# Fitting a nanobody to the sheet of ATG10

The surface covered by the binder was a stretch of β-sheet, with its adjoining loops, on the ubiquitin-like-conjugating enzyme ATG10 from Yarrowia. It presented a mixture of charged, polar and hydrophobic side chains to a nanobody of 113 residues.

Target sequence: MEGFEQLQDGWRDDCHVRWRDQNLQITRIGPAHQTAIYDIIWSQIYACPVVYMSCYRDSDPVTLLDDFVTFMAELNVSITPDIAITQGEHPHTGLPVFFLHPCKTRETVDILMQDEEMKGKSEAEVWMESYGRVVGLERRVSK

Starting nanobody: QVQLQESGGGLVQAGGSLRLSCAASGNIDDTYDMGWYRQAPGKEREFVAAIYVADLTVYADSVKGRFTISRDNAKNTVYLQMNSLKPEDTAVYYCASLYTTYWGQGTQVTVSS

Backbone model:
Amino acid sequence: MEGFEQLQDGWRDDCHVRWRDQNLQITRIGPAHQTAIYDIIWSQIYACPVVYMSCYRDSDPVTLLDDFVTFMAELNVSITPDIAITQGEHPHTGLPVFFLHPCKTRETVDILMQDEEMKGKSEAEVWMESYGRVVGLERRVSK
Amino acid sequence: QVQLQESGGGLVQAGGSLRLSCAASGNIDDTYDMGWYRQAPGKEREFVAAIYVADLTVYADSVKGRFTISRDNAKNTVYLQMNSLKPEDTAVYYCASLYTTYWGQGTQVTVSS
């Protein structure tokens, strides 16, 4: 989880962001009682960060993939069919979650680190702008 | 490190109520997302309830409508109000910080028929 602690700033006003116990959490509060809890946690199995998403309308969990796609669209996040969203259990809470399948994460980040547009960015920043953005994690970047 | 101490368990008749408390001390940054888990003899630990930032509360289906999680930030304490108790609710109840491995020693709840 190297570099993710440095990504606590620059988020939207509707986000609560916390770093603790080597995990980054972003909670986004939507305008129609949506809550999206993003947990970025190191996977020992895949040897990379994985983003887990717990989604609620009020206190009612979003548990079906089609409902997850609709839920994310309500937050202006377009989940297309080529995005490998998987259902599973949160590694710490045991609650139902969605996660972006981490296949080829290391390879993709390594390739992107050589890109001129990514010059000077950490691996955590590259991961966030590639994998995080796909599920609606966007930071305001300032120079 | 956060330290968690549960209290309020005991023996109660079916249909009765109990209120569990979890007092937190130490690193308060570990207390923003808190939960209750339970473990009956011979069973795996199961989720009961959680309270998150912005006071989002989440419940297991088996306790929804009967149990209420709440907190008092001034006392760094999380509560589990358990109403309409059933013999199936008999377990050791554990308070936990949801994003760490820290949890209390547990408090026994026994519901007699």

All structures and changes in binding described here were computed, and none was checked by experiment. Residues are numbered sequentially along each chain, without an antibody numbering scheme. Substitutions were always in the binder, and each variant was built on the running best.

## Variant 1

Valine was put in place of Ala54, a CDR2 residue that only grazed target Ile29. The binder bearing it was predicted to engage the target more tightly than the starting design, and became the running best. Val54 rested on target His16, Thr27 and Ile29. Its two extra methyl groups probably filled space above the sheet, outweighing a lost salt bridge between binder Asp33 and target Arg20.

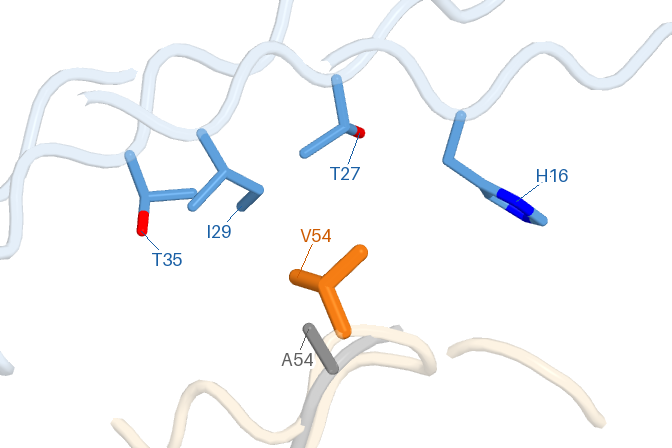
Valine (orange) in place of Ala54 (gray), with target His16, Thr27, Ile29 and Thr35 in blue. Each close-up shows one of several predicted models, with close polar atoms joined by dashes; some don't hold up in repeat predictions, and the text doesn't count them.

## Variant 2

Serine went in place of Val53, which lay against target His16, and leucine in place of CDR3 Tyr99, which contacted target Arg20, Gln25 and Asp39. With both, the binder was expected to bind more tightly, and the pair was kept. Ser53 hydrogen-bonded to target Arg18, while Leu99 retained the Arg20 and Gln25 contacts and made a backbone hydrogen bond to target Asn23. Either new bond may have helped.

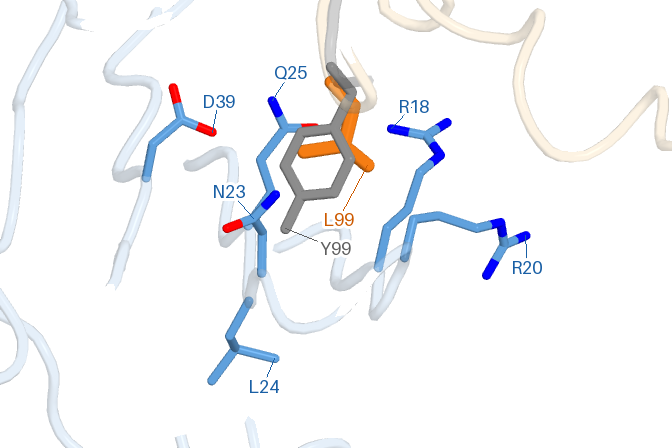
Leucine in place of Tyr99, near target Arg20, Asn23, Gln25 and Asp39.

## Variant 3

Glycine was put in place of Ser53, the partner of target Arg18, and tryptophan in place of Leu56, which touched target Thr35, Tyr56 and Ser59. The predicted complex was much looser than with the running best, and the variant was discarded. No reliable binding geometry emerged, so neither the missing hydroxyl nor the bulky indole could be singled out.

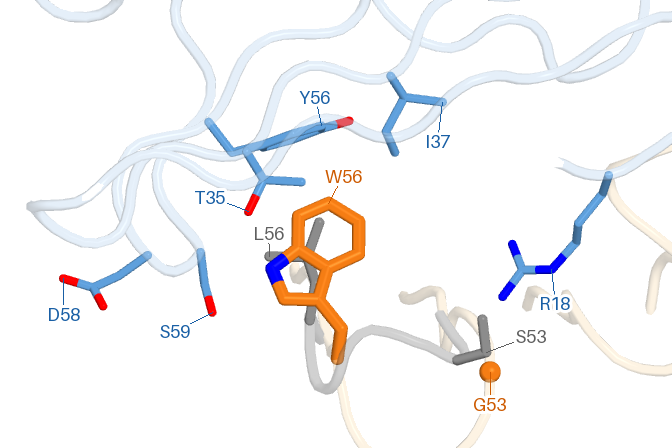
Tryptophan in place of Leu56 and glycine in place of Ser53, near target Arg18, Thr35 and Tyr56.

## Variant 4

Proline was tried in place of Leu98, which sat against target Thr93 in a loop. Upon this substitution, the modelled complex formed far less readily, and leucine stayed. Pro98 still touched Thr93 and made a backbone hydrogen bond to target His92, but hydrogen bonds from binder Tyr37 to the Thr93 backbone and from binder Ser53 to target Arg18 disappeared. Proline restricts the backbone and may have strained this version of CDR3.

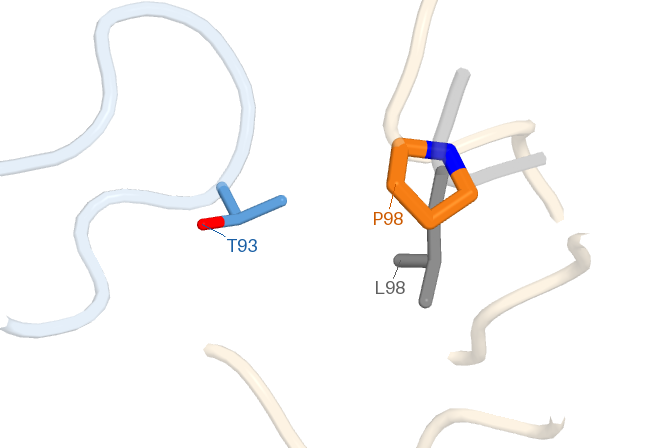
Proline in place of Leu98, beside target Thr93.

## Variant 5

Isoleucine went in place of Val58, a CDR2 residue resting on target Tyr56. Predicted binding surpassed that of the running best, and the substitution was adopted. Ile58 kept the same partner, and binder Leu99 gained a backbone hydrogen bond to target His92. One added carbon plausibly covered the aromatic ring better.

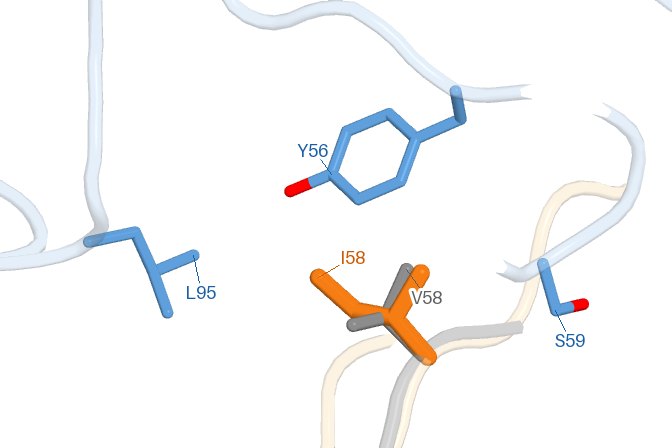
Isoleucine in place of Val58, with target Tyr56, Ser59 and Leu95.

## Variant 6

Proline in place of Leu98, the neighbor of target Thr93, was next tested with Ile58 present. The computed verdict was much worse, and the running best stood. Pro98 again bonded to target His92, and binder Tyr37 again lost its bond to the Thr93 backbone. The CDR2 substitution evidently had not eased the difficulty in CDR3.

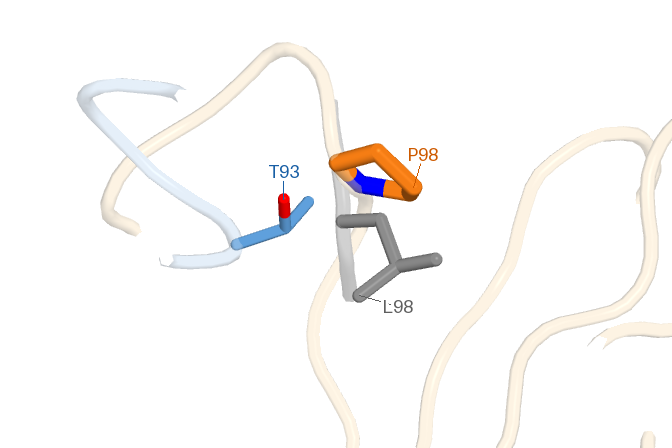
Proline in place of Leu98, with target Thr93.

## Variant 7

This variant had tryptophan in place of Asp30, glutamine in place of Tyr32, isoleucine in place of Tyr52 and aspartate in place of Ser53. Asp30 had formed a salt bridge with target Arg20, though close to the like-charged Asp21. Tyr32 and Ser53 had contacted target Arg18, and Tyr52 target Ile37. The binder was predicted to engage the target far less tightly and was dropped. It had no dependable placement, perhaps because so many contacts were disturbed together.

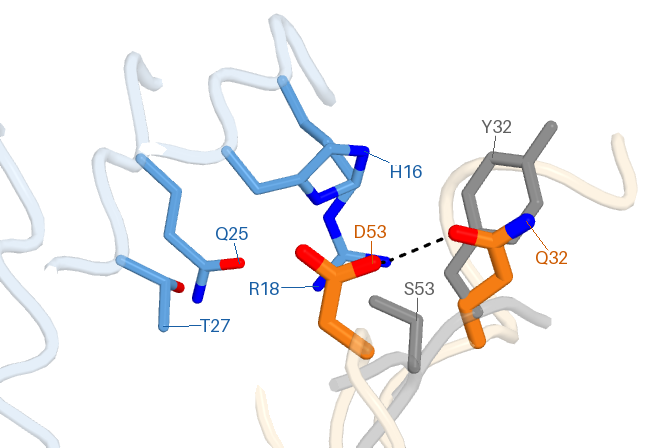
Aspartate in place of Ser53 and glutamine in place of Tyr32, near target His16, Arg18, Gln25 and Thr27.

## Variant 8

Serine alone was put in place of Tyr32, whose ring lay on target Arg18. With it, the binder was expected to bind less tightly, so tyrosine remained. Ser32 scarcely reached the arginine, although binder Asp30 gained a salt bridge there. A small neutral side chain apparently could not replace the broad contact between ring and arginine.

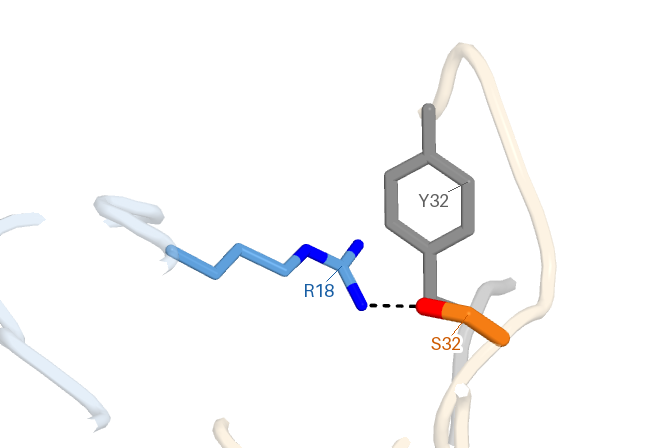
Serine in place of Tyr32, beside target Arg18.

## Variant 9

Glycine went in place of Thr31, which had no steady contact, aspartate in place of Tyr32 on target Arg18, and proline in place of Leu98 on target Thr93. The modelled complex was much looser, and none of the three was retained. Asp32 formed a salt bridge with target Arg20 as binder Asp30 lost its own, and Pro98 bonded to target His92. Earlier variants made proline the chief suspect.

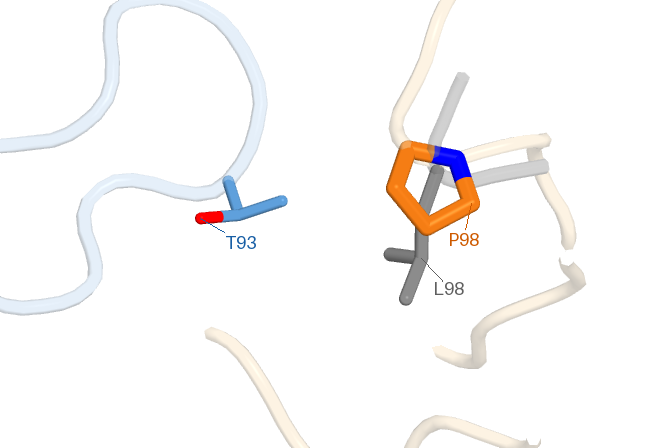
Proline in place of Leu98, next to target Thr93.

## Variant 10

Leucine was put in place of Tyr32, glutamine in place of Tyr52, leucine in place of Thr101 and glycine in place of Tyr102. The old residues had contacted target Arg18, Ile37, His92 and Asp21, respectively. Upon these substitutions, the complex was predicted to form far less readily, and the variant was set aside. With no credible arrangement to inspect, the cost of removing three aromatic rings could only be suspected.

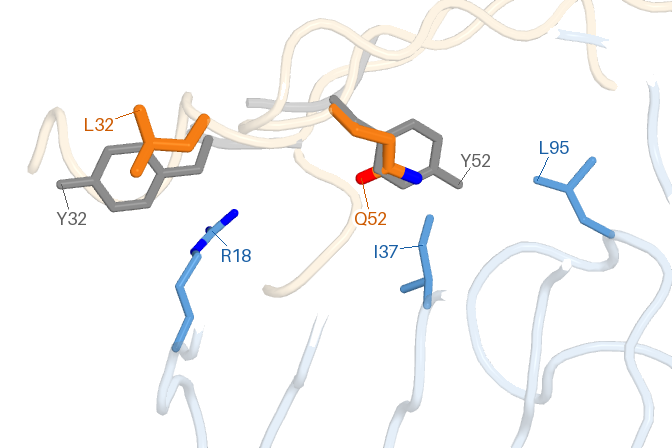
Glutamine in place of Tyr52 and leucine in place of Tyr32, with target Arg18, Ile37 and Leu95.

## Variant 11

Glycine in place of the noncontacting Thr31 was paired with aspartate in place of Tyr32, the ring on target Arg18. Predicted binding resembled that of the running best, which was retained. Asp32 formed salt bridges with target Arg18 and Arg20, so charge pairing may have repaid the lost ring. Variant 9 differed only by Pro98, which tied its decline to the proline.

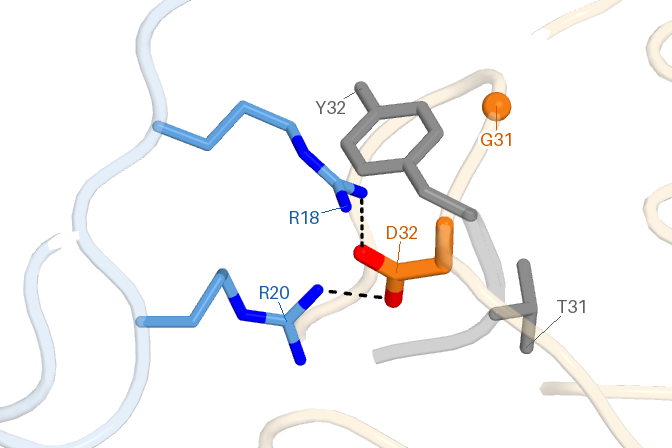
Aspartate in place of Tyr32 and glycine in place of Thr31, facing target Arg18 and Arg20.

## Variant 12

Leucine went in place of Val54, which covered target His16, Thr27 and Ile29, and tyrosine in place of Thr100, which touched target Arg20 and Asp21. The prediction was decidedly worse, and both were rejected. Leu54 kept all three partners, while Tyr100 kept only Asp21. Either larger side chain may have crowded the interface, but the contacts did little to explain so large a decline.

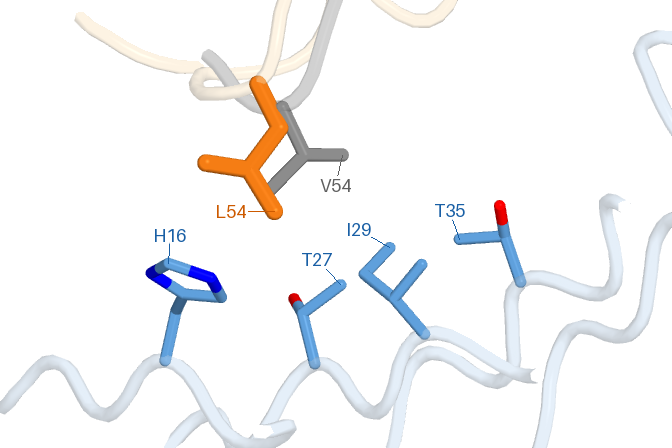
Leucine in place of Val54, over target His16, Thr27, Ile29 and Thr35.

## Variant 13

This variant combined glycine in place of the noncontacting Thr31, proline in place of Leu98 on target Thr93, and glycine in place of Thr101 on target His92. The binder was predicted to engage the target more tightly, and all three were carried forward. Pro98 now lay against both His92 and Thr93, Gly101 made no steady contact, and binder Tyr52 gained a hydrogen bond to target Tyr56.

A flexible glycine at 101 may have let CDR3 accommodate the proline. Gly31 had not done so in variant 9, although no variant isolated Gly101.

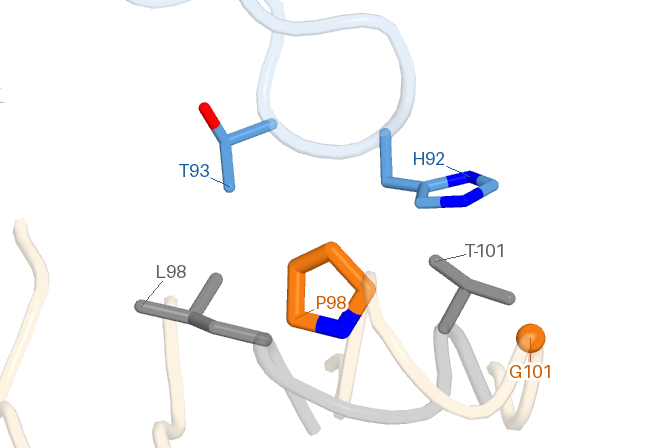
Proline in place of Leu98 and glycine in place of Thr101, beside target His92 and Thr93.

## Variant 14

Leucine went in place of Ile28 and glycine in place of Asp55, neither of which had a steady contact. They were joined by aspartate in place of Tyr32, now touching target Arg20 and Asp21, and serine in place of Thr100, also on Asp21. With these four, the binder was expected to bind more tightly, and it became the running best. Binder Asp32 and Asp33 both formed salt bridges with Arg20, while Ser100 made only glancing contact and Leu28 and Gly55 no steady one. Better charge pairing was a plausible cause, though the credit could not be divided.

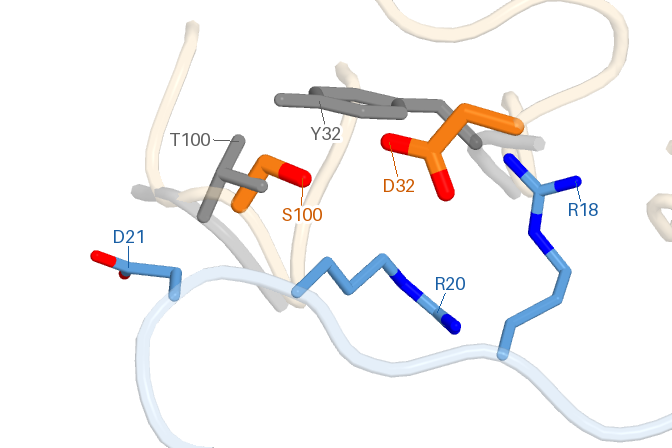
Aspartate in place of Tyr32 and serine in place of Thr100, near target Arg18, Arg20 and Asp21.

## Variant 15

Glutamine was put in place of Ser100, which only brushed target Arg20 and Asp21. The predicted complex was about as tight as before, so serine stayed. Gln100 contacted both residues more fully, but binder Asp33 lost its salt bridge to Arg20 and CDR1 rearranged its bonds to the arginines. Gains and losses seemed to cancel.

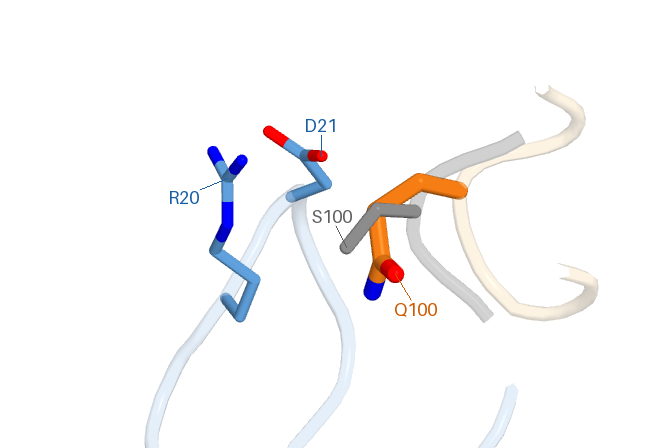
Glutamine in place of Ser100, with target Arg20 and Asp21.

## Variant 16

Isoleucine went in place of Gly31, which grazed target Arg18, and leucine in place of Pro98, which lay on target His92 and Thr93. Upon these substitutions, the modelled complex formed less readily, and they were not kept. Ile31 made a backbone hydrogen bond to Arg18, but Leu98 touched only Thr93, and binder Tyr52 lost its hold on target Tyr56. The result was consistent with proline suiting the loop that contained Gly101, although Ile31 may have contributed.

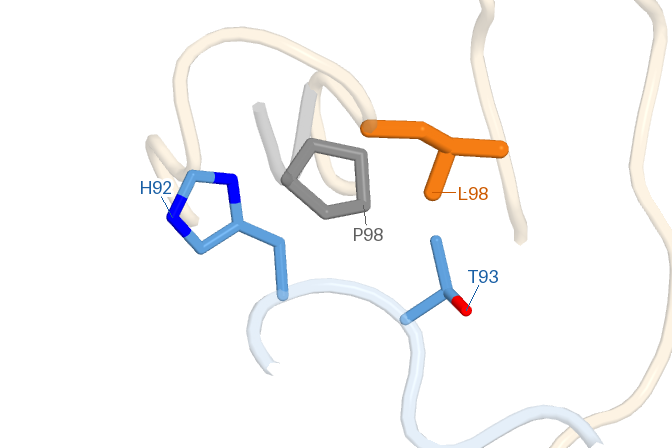
Leucine in place of Pro98, beside target His92 and Thr93.

## Variant 17

Serine was put in place of Val54, on target His16 and Thr27, and tryptophan in place of Ile58, on target Tyr56 and Ser59. Predicted binding trailed far behind that of the running best, which stood. No trustworthy complex was obtained. Lost nonpolar contact at 54 and excess bulk at 58 were both possible causes.

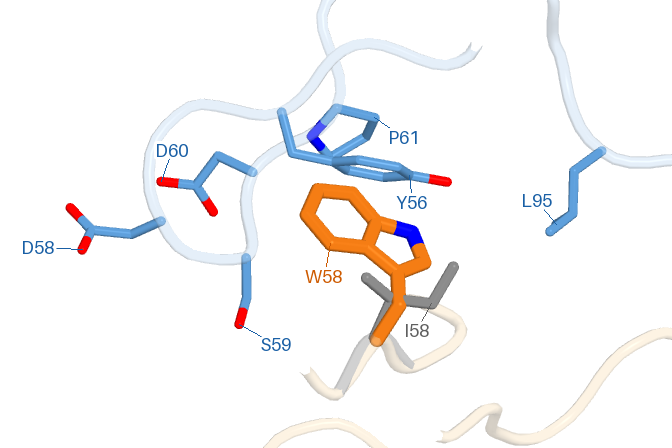
Tryptophan in place of Ile58, with the variant laid onto the earlier design's pose near target Tyr56, Ser59 and Leu95.

## Variant 18

Glycine went in place of Tyr52, phenylalanine in place of Leu56 and leucine in place of Ile58. All three old residues had touched target Tyr56, besides target Ile37, Thr35 and Ser59, respectively. The computed outcome was far worse, and the variant was discarded. It found no convincing position on the target, probably because the whole cluster around Tyr56 had been reshaped.

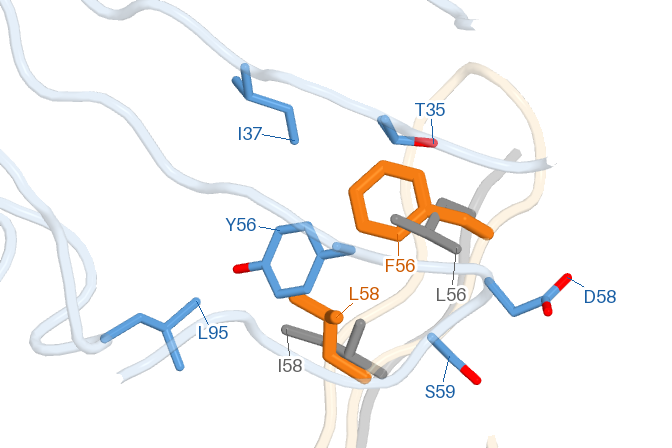
Phenylalanine in place of Leu56 and leucine in place of Ile58, near target Thr35, Ile37, Tyr56 and Ser59.

## The best design and what the target favored

Variant 14 was the best overall. It was predicted to bind far more tightly than the starting nanobody, with a confidently modelled interface.

Final nanobody: QVQLQESGGGLVQAGGSLRLSCAASGNLDDGDDMGWYRQAPGKEREFVAAIYSVGLTIYADSVKGRFTISRDNAKNTVYLQMNSLKPEDTAVYYCASPLSGYWGQGTQVTVSS

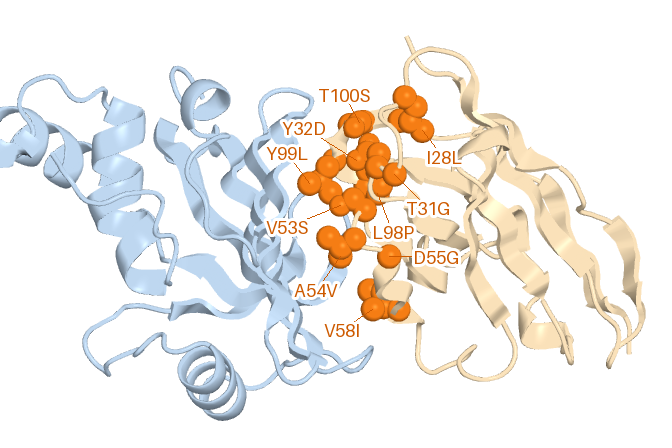
The final complex, with the target pale blue, the binder pale orange and side chains that differ from the start as orange spheres.

On the sheet, the predictions favored medium-sized aliphatic side chains in CDR2: Val54 over target His16 and Thr27, and Leu56 and Ile58 around target Tyr56. Binder Tyr52 completed this cluster by contacting target Ile37 and hydrogen-bonding to Tyr56.

Around target Arg18 and Arg20, they favored acidic and small polar partners, with binder Asp32 and Asp33 pairing with Arg20 and Ser53 lying against Arg18. Binder Leu99 also covered Arg20 and bonded through its backbone to target Asn23. At the target's His92 and Thr93 loop, Pro98 was favored only in designs that also had Gly101, while framework Tyr37 and Phe47 held target Thr93 and Leu95.

The predictions argued against serine at 32 and against proline at 98 with Thr101 retained. They also disfavored every variant that removed Tyr52 or put an aromatic ring at 56 or 58, although those substitutions were tested only in combination with others.